Nanobody edits at a phosphoesterase surface

The target was a phosphoesterase from Spirochaetales, with this sequence: MKFLVISDIHGSEGCLKTALASFPDFDMLVLCGDYLNHGPRNPLPEGWNPKGVAEILNPLSGKIACVRGNCDAEVDEMVLSFPCLSPYANIFAGGGRIFVHHGHLYERERLLSWLPEKTVIVSGHTHVALLEEDGGRIFFNPGSISLPKCPEGKTCGTIESDCSGIRRVALHSIEGKLLREIRL

The starting nanobody, numbered sequentially like the target, was: QVQLVESGGGLVQAGGSLRLSCAASGSIFLIYVAGWYRQAPGKERELVAAIYYFGNTYYADSVKGRFTISRDNAKNTVYLQMNSLKPEDTAVYYCNFDIVERRGGGYYLEDYWGKGTPVTVSS

Predicted structure:
Amino acid sequence: MKFLVISDIHGSEGCLKTALASFPDFDMLVLCGDYLNHGPRNPLPEGWNPKGVAEILNPLSGKIACVRGNCDAEVDEMVLSFPCLSPYANIFAGGGRIFVHHGHLYERERLLSWLPEKTVIVSGHTHVALLEEDGGRIFFNPGSISLPKCPEGKTCGTIESDCSGIRRVALHSIEGKLLREIRL
Amino acid sequence: QVQLVESGGGLVQAGGSLRLSCAASGSIFLIYVAGWYRQAPGKERELVAAIYYFGNTYYADSVKGRFTISRDNAKNTVYLQMNSLKPEDTAVYYCNFDIVERRGGGYYLEDYWGKGTPVTVSS
């Protein structure tokens, strides 16, 4: 099973189009928050257009698992065709677990106490790409597709599973270049 | 149907001030974001300032500290106070509202544009 992992879109239609064009073949889209709500409309080349983001995401609603970011509110759930205000999500794949949260509600210490070893813990919020193992869990931040705060630039992630569980977690540029990976 | 009416443009000397207004007519459910764009001759339209439904604001770097966006929700009106004006601020200024509208049991973002108001800053 293939998961495309995107976070911190902040209304960037242009960057969302780039990421989806680079990764067209996925079974599920995992969204880690901050979808539409990011200040004013912007005519820059990356194309800030919340209307355009909703028009791209809404047809994909049947494939979306997502959580509330700190910028998401009831108005965002009005215009999106899927629930987007959950504090966390659990995805079970091949006996493995993917735990998704935005990153503004739960500290790493709390997550380590709650979640078993071999859990992939996905977050956003910081706009800083991260892929590391800690206490037998994988901590994965796909970064921001639009507003990166790290040298990797605009990034997204993939997770792959089979009948044995989670097999791969990978960080990519939104243009499709592999940057880092962990194989399980 | 929503219509946007701009006012307050004109001719002003460098260092002067103008206040632009943009009023939305019609029944407004929710203004998601409202803002001002400008277009100088031979240039692309650029976002100048915007105000979000939570009240947070955006300013282009070229206008930070000189321009202030504000809104009056009771009147569905957005203002742009432009101070310390420079000749490079000369452009046609357009207001833009992204409005949440209810149609056919769903909610949609629809954008609306004013006709534009010219601003000329002479040296």

Every structure and binding outcome here was computed, and none was measured.

Step 1 introduced E101I and D111G in CDR3, and the variant was predicted to bind better. Binder position 101 made no consistent contact with either side chain. D111 had formed a salt bridge with target K51, which glycine only grazed, and binder E110 also lost its bridge to that lysine. These contacts did not explain the gain, but they suggested that the two salt bridges were dispensable. The variant became the current lead.

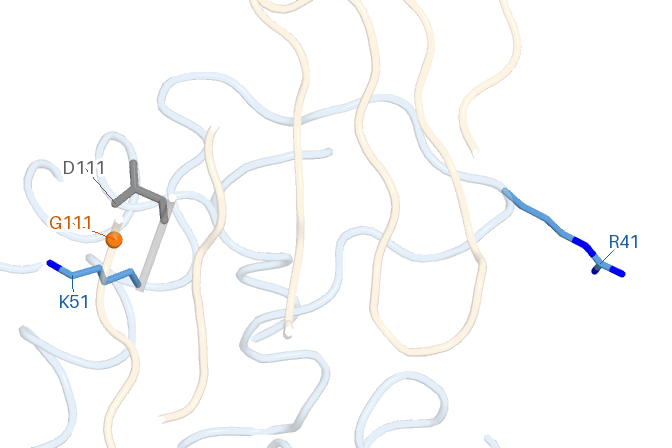
D111G near target R41 and K51, with the old side chain in gray, the new one in orange and target residues in blue. The close-ups each come from a single predicted structure, whose polar contacts are dashed; only those that persist from model to model count as bonds in the text.

Step 2 combined F29M in CDR1, Y58F in CDR2, and V100Y and L109W in CDR3. Predicted affinity was far lower, and no reliable binding pose emerged. In the current lead, F29 lay against target M78, Y58 against L44, V100 against V79, and L109 against K51 and V79. Two larger aromatic rings may have crowded the helical surface around target V79, although no edit was isolated.

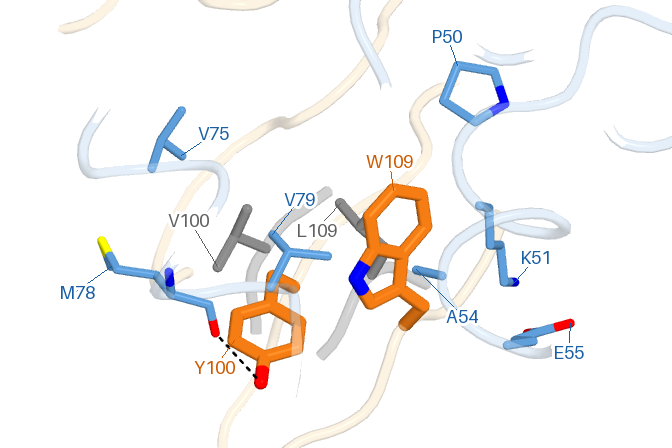
L109W and V100Y beside target P50, K51, V75, M78 and V79.

Step 3 paired Y32L in CDR1 with L109E and ranked far lower, with no dependable placement on the target. Binder Y32 had contacted target L36, V75 and D76 and formed a hydrogen bond to D76, which leucine cannot make. Glutamate at 109 would also have brought a charge against the nonpolar target V79. Either change could have disrupted the fit.

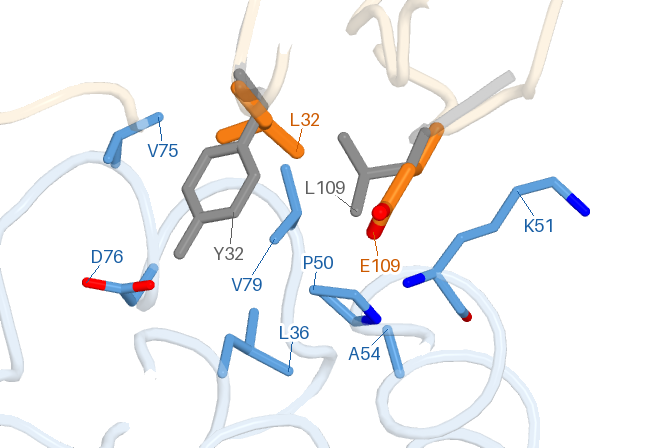
Y32L and L109E, overlaid on the earlier design's pose, near target L36, K51, V75, D76 and V79.

Step 4 made T57W and Y58H in CDR2 and G106R and E110L in CDR3. This variant came out ahead in the prediction. H58 rested on target L44 as the tyrosine had, while W57 and L110 only brushed target H38 and K51, respectively, like their predecessors. Binder position 106 remained without a lasting contact. The nearly unchanged contacts left the gain unexplained, and all four edits were carried forward.

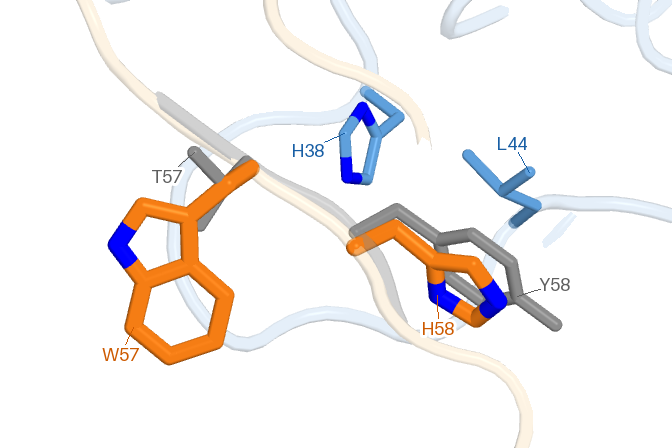
Y58H and T57W beside target H38 and L44.

With F29Y and L109Q, step 5 was predicted to bind far more weakly and gave no trustworthy pose. Both edits added polar groups at hydrophobic contacts: F29 had met target M78, and L109 had met target K51 and V79. Burying an amide without a hydrogen-bond partner is costly, which offered one possible explanation.

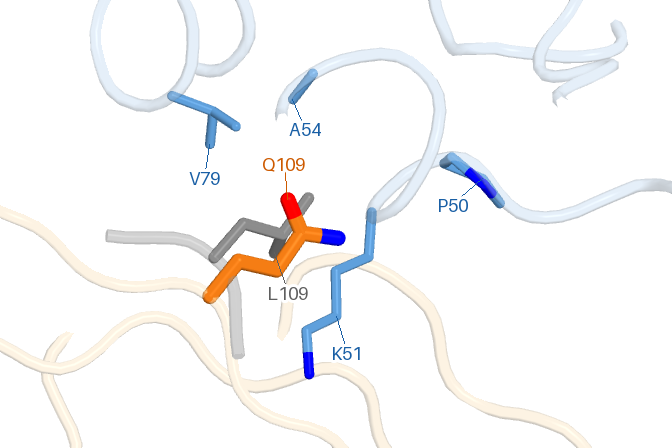
L109Q near target P50, K51, A54 and V79.

Step 6 tested Y107W and L109E in CDR3 and fell far behind in the prediction. Again the complex could not be modelled with confidence. Y107 had leaned on target M78, where a larger ring might have fitted poorly. However, every variant so far with a bulky or polar replacement for binder L109 had lost its pose, making that position the common suspect.

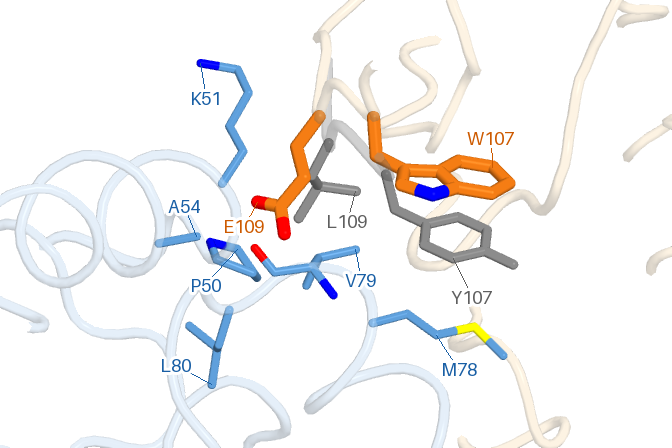
L109E and Y107W, overlaid on the earlier design's pose, near target K51, M78 and V79.

Step 7 combined F29Y and L110V with Y52R and N56T in CDR2, and it ranked lower. Binder Y52 had nestled among target N37, H38, W48 and P50, with hydrogen bonds to W48 and the backbone of L36 and H38. Arginine reached only N37, through packing and a hydrogen bond. T56 still met target P40 but lacked the asparagine's hydrogen bond to N37. V110 remained marginal, and framework L47 gained contact with target L44. The weakened hold on the target loop plausibly explained the decline. Y29 stayed on target M78, pointing to L109Q as the likelier problem in step 5.

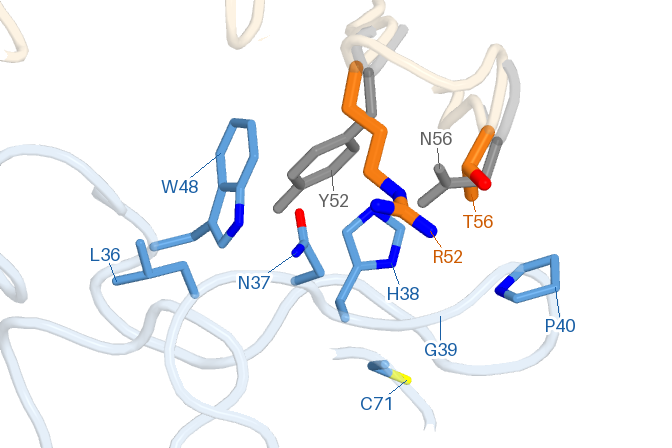
Y52R and N56T beside the target loop from L36 to P40 and target W48.

Step 8 introduced A50I and H58I in CDR2 with Y107L and G111Q in CDR3, and predicted affinity was much lower. The binder shifted on the target. I50 lost the alanine's contact with target W48, and I58 moved from target L44 to W48. L107 still met target M78, while Q111 scarcely reached K51. Despite some new contacts elsewhere, binder Y32 lost its hydrogen bond to target D76, and V33 left W48. Isoleucine may have been too large for position 50, though the combined edits left this uncertain.

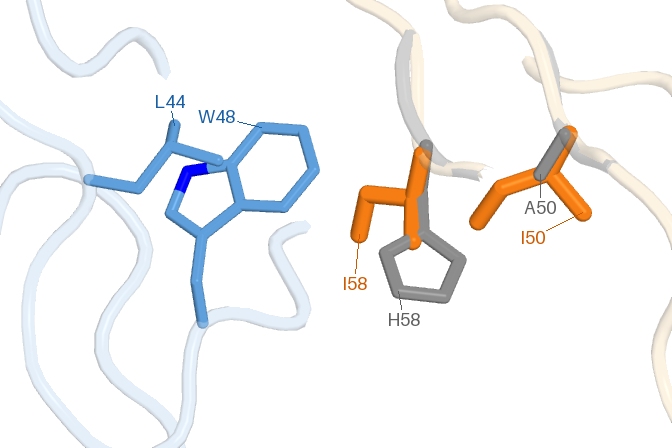
H58I and A50I near target L44 and W48, with the old binder overlaid on the new pose.

Step 9, L30M in CDR1 with F54L in CDR2, was predicted to bind more tightly. M30 preserved the contact with target V75. L54 gave up the phenylalanine's packing against target A73 and V75 and only grazed N37. Elsewhere, binder Y53 gained contact with target V75, N56 with G39, and D98 formed a salt bridge with K51. The smaller side chain may have let its neighbours settle closer. This variant became the current lead.

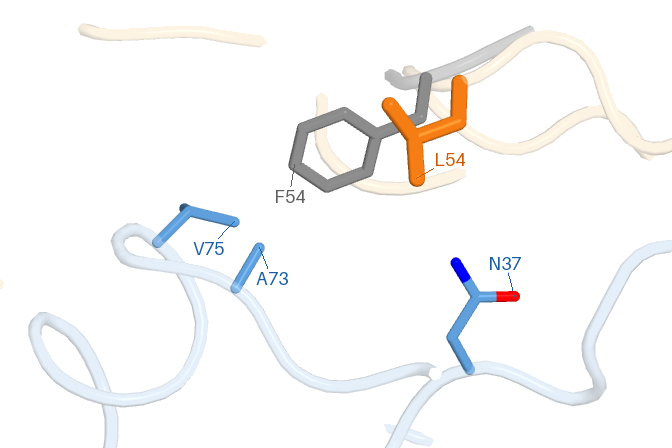
F54L near target N37, A73 and V75.

Step 10 made F29W and G111N and was predicted to bind worse. Tryptophan retained the contact with target M78. N111 pressed against target K51, which glycine had hardly reached, while binder D98 lost both its packing and its salt bridge there. The asparagine may have displaced a more useful partner, although a cost from the larger ring at 29 could not be excluded.

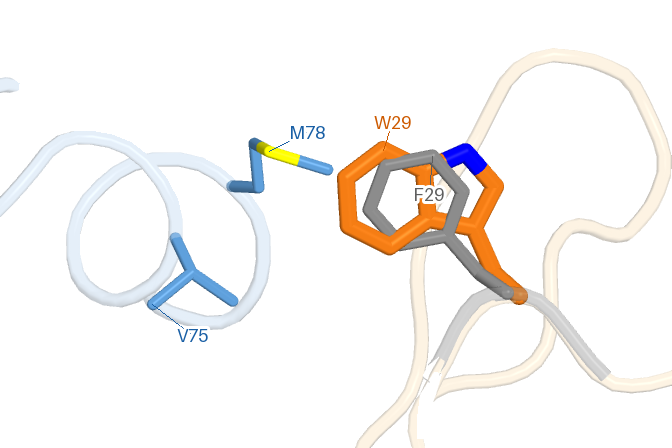
F29W beside target V75 and M78.

Step 11 combined F29I, N56L, D98L and L109A, and predicted affinity was higher. L56 traded hydrogen bonds to target N37 and H38 for packing along N37, H38, G39 and P40. In CDR3, L98 lay against target K51 without the aspartate's polar interactions, and A109 kept only the contact with target V79. I29 largely withdrew from target M78, which M30 now reached. Binder Y32 and L54 gained contacts with target V79 and V75, respectively, while V100 left V79 and Y52 lost its bond to the H38 backbone. Better nonpolar packing apparently outweighed the lost polar bonds, and the current lead took all four edits.

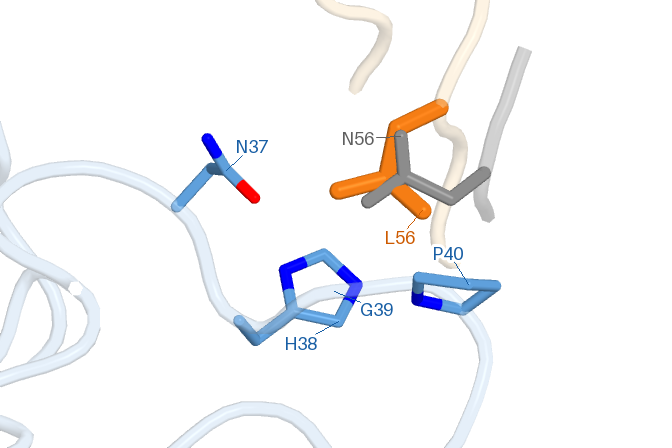
N56L along target N37, H38, G39 and P40.

Step 12 reversed two of those edits with L56N and L98D, and it ranked far lower. N56 regained a hydrogen bond to target N37 but packed only against P40. D98 touched target K51 without recovering its salt bridge. Binder Y32 also lost packing with target D76, and V100 with M78. At least one of the two leucines therefore appeared important in this background.

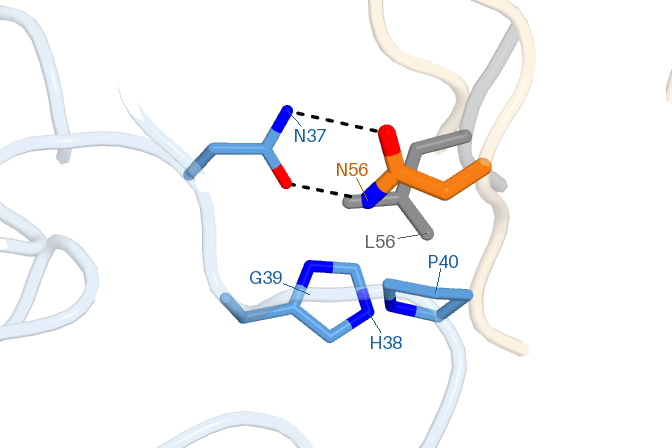
L56N along target N37, H38, G39 and P40.

The step 13 edits, Y52L and L98F, gave a variant predicted to bind much more weakly. L52 met target N37 and H38 but lost the tyrosine's hydrogen bonds and its packing with L36, W48 and P50. F98 reached target V79 as well as K51, yet binder M30, L54 and L56 each lost a contact. Leucine probably could not replace the reach and hydroxyl group of Y52.

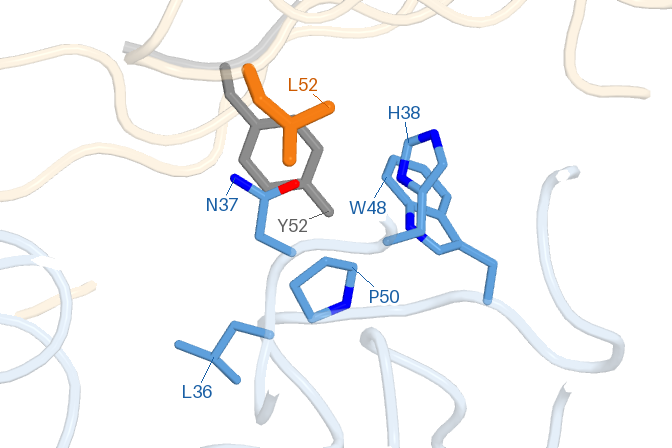
Y52L among target L36, N37, H38, W48 and P50.

Step 14 paired Y32H with Y52L and came out far behind in the prediction, with no credible pose. Binder Y32 had spanned target L36, V75, D76 and V79, and the shorter histidine may have been unable to preserve that packing and the bond to D76. Because Y52L had still allowed a pose in step 13, the change at 32 probably added to the damage.

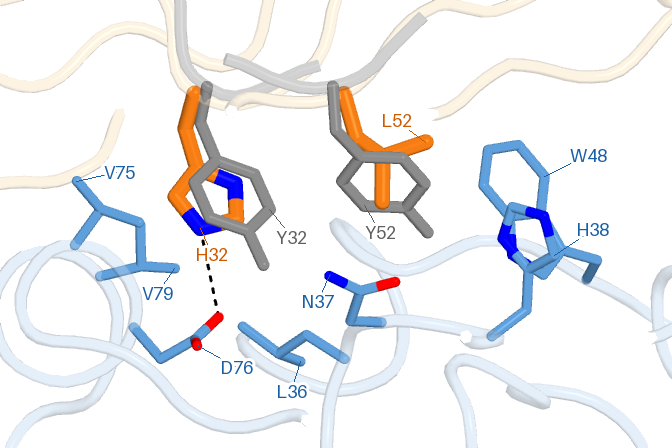
Y52L and Y32H near target L36, N37, W48, V75, D76 and V79.

For Y52W and L56D in step 15, predicted affinity was far lower. W52 contacted target N37, H38, L44 and W48 but made neither of the tyrosine's hydrogen bonds. D56 formed a hydrogen bond to target N37 and abandoned the leucine's packing along the loop. An aromatic ring alone seemed insufficient at 52, although the charge at 56 may have shared the cost.

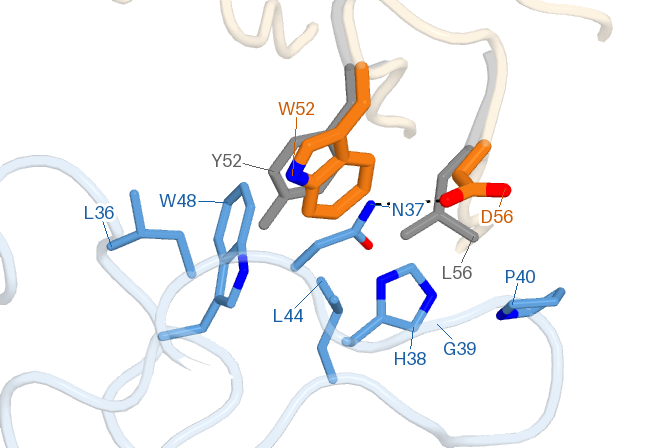
Y52W and L56D beside the target loop from L36 to P40 and target L44 and W48.

Step 16 combined Y32T, Y52F, L54F and L98M. It ranked far lower, and its placement on the target was unresolved. The edits removed the ring of Y32 and the hydroxyl of Y52, and altered the side chains facing target V75 and K51. Losing both tyrosines' hydrogen bonds was a plausible cause, but the individual effects could not be separated.

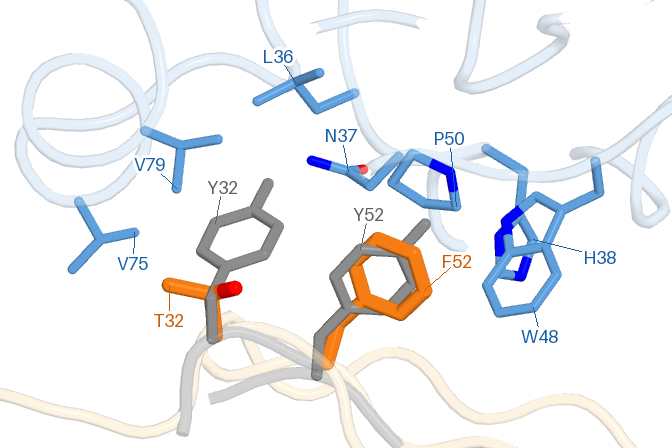
Y52F and Y32T, overlaid on the earlier design's pose, near target L36, N37, W48, P50, V75 and V79.

The best design overall came from step 11 and carried the edits of steps 1, 4, 9 and 11. It had a confidently modelled interface and was predicted to bind far better than the starting nanobody. Its sequence was: QVQLVESGGGLVQAGGSLRLSCAASGSIIMIYVAGWYRQAPGKERELVAAIYYLGLWHYADSVKGRFTISRDNAKNTVYLQMNSLKPEDTAVYYCNFLIVIRRGGRYYALGYWGKGTPVTVSS

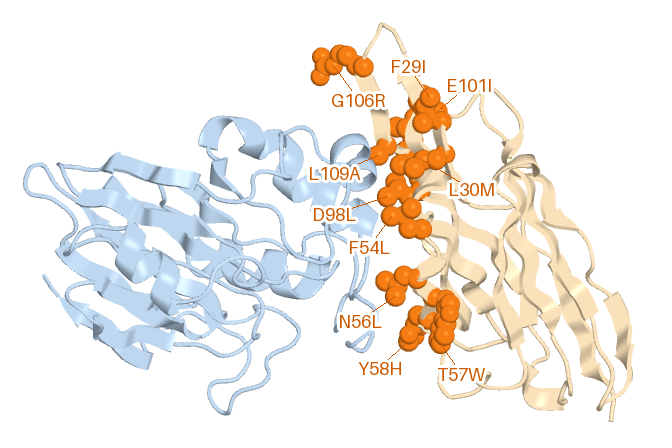
The final complex, with the target in pale blue, the binder in pale orange and side chains that differ from the start as orange spheres.

Overall, the predictions favored a largely nonpolar interface anchored by two binder tyrosines. Y32 lay against target L36, V75 and V79 and bonded to D76, while Y52 sat among target N37, W48 and P50 and bonded to W48 and the L36 backbone. Every variant that replaced either ranked lower, though always alongside other edits. Around them, the preferred design placed leucine at 56 along the target loop from N37 to P40, leucine at 98 against target K51, and H58 on target L44. Small nonpolar residues at 33 and 50 faced target W48, while M30, Y53, L54, V100 and Y107 covered the helical patch at target V75 and M78.

Binder position 109 tolerated leucine or alanine against target V79, and salt bridges to target K51 were not required. With the caution that edits came in groups, the predictions argued against tryptophan, glutamate or glutamine at 109, added bulk at 50 or 111, and a return to polar side chains at both 56 and 98.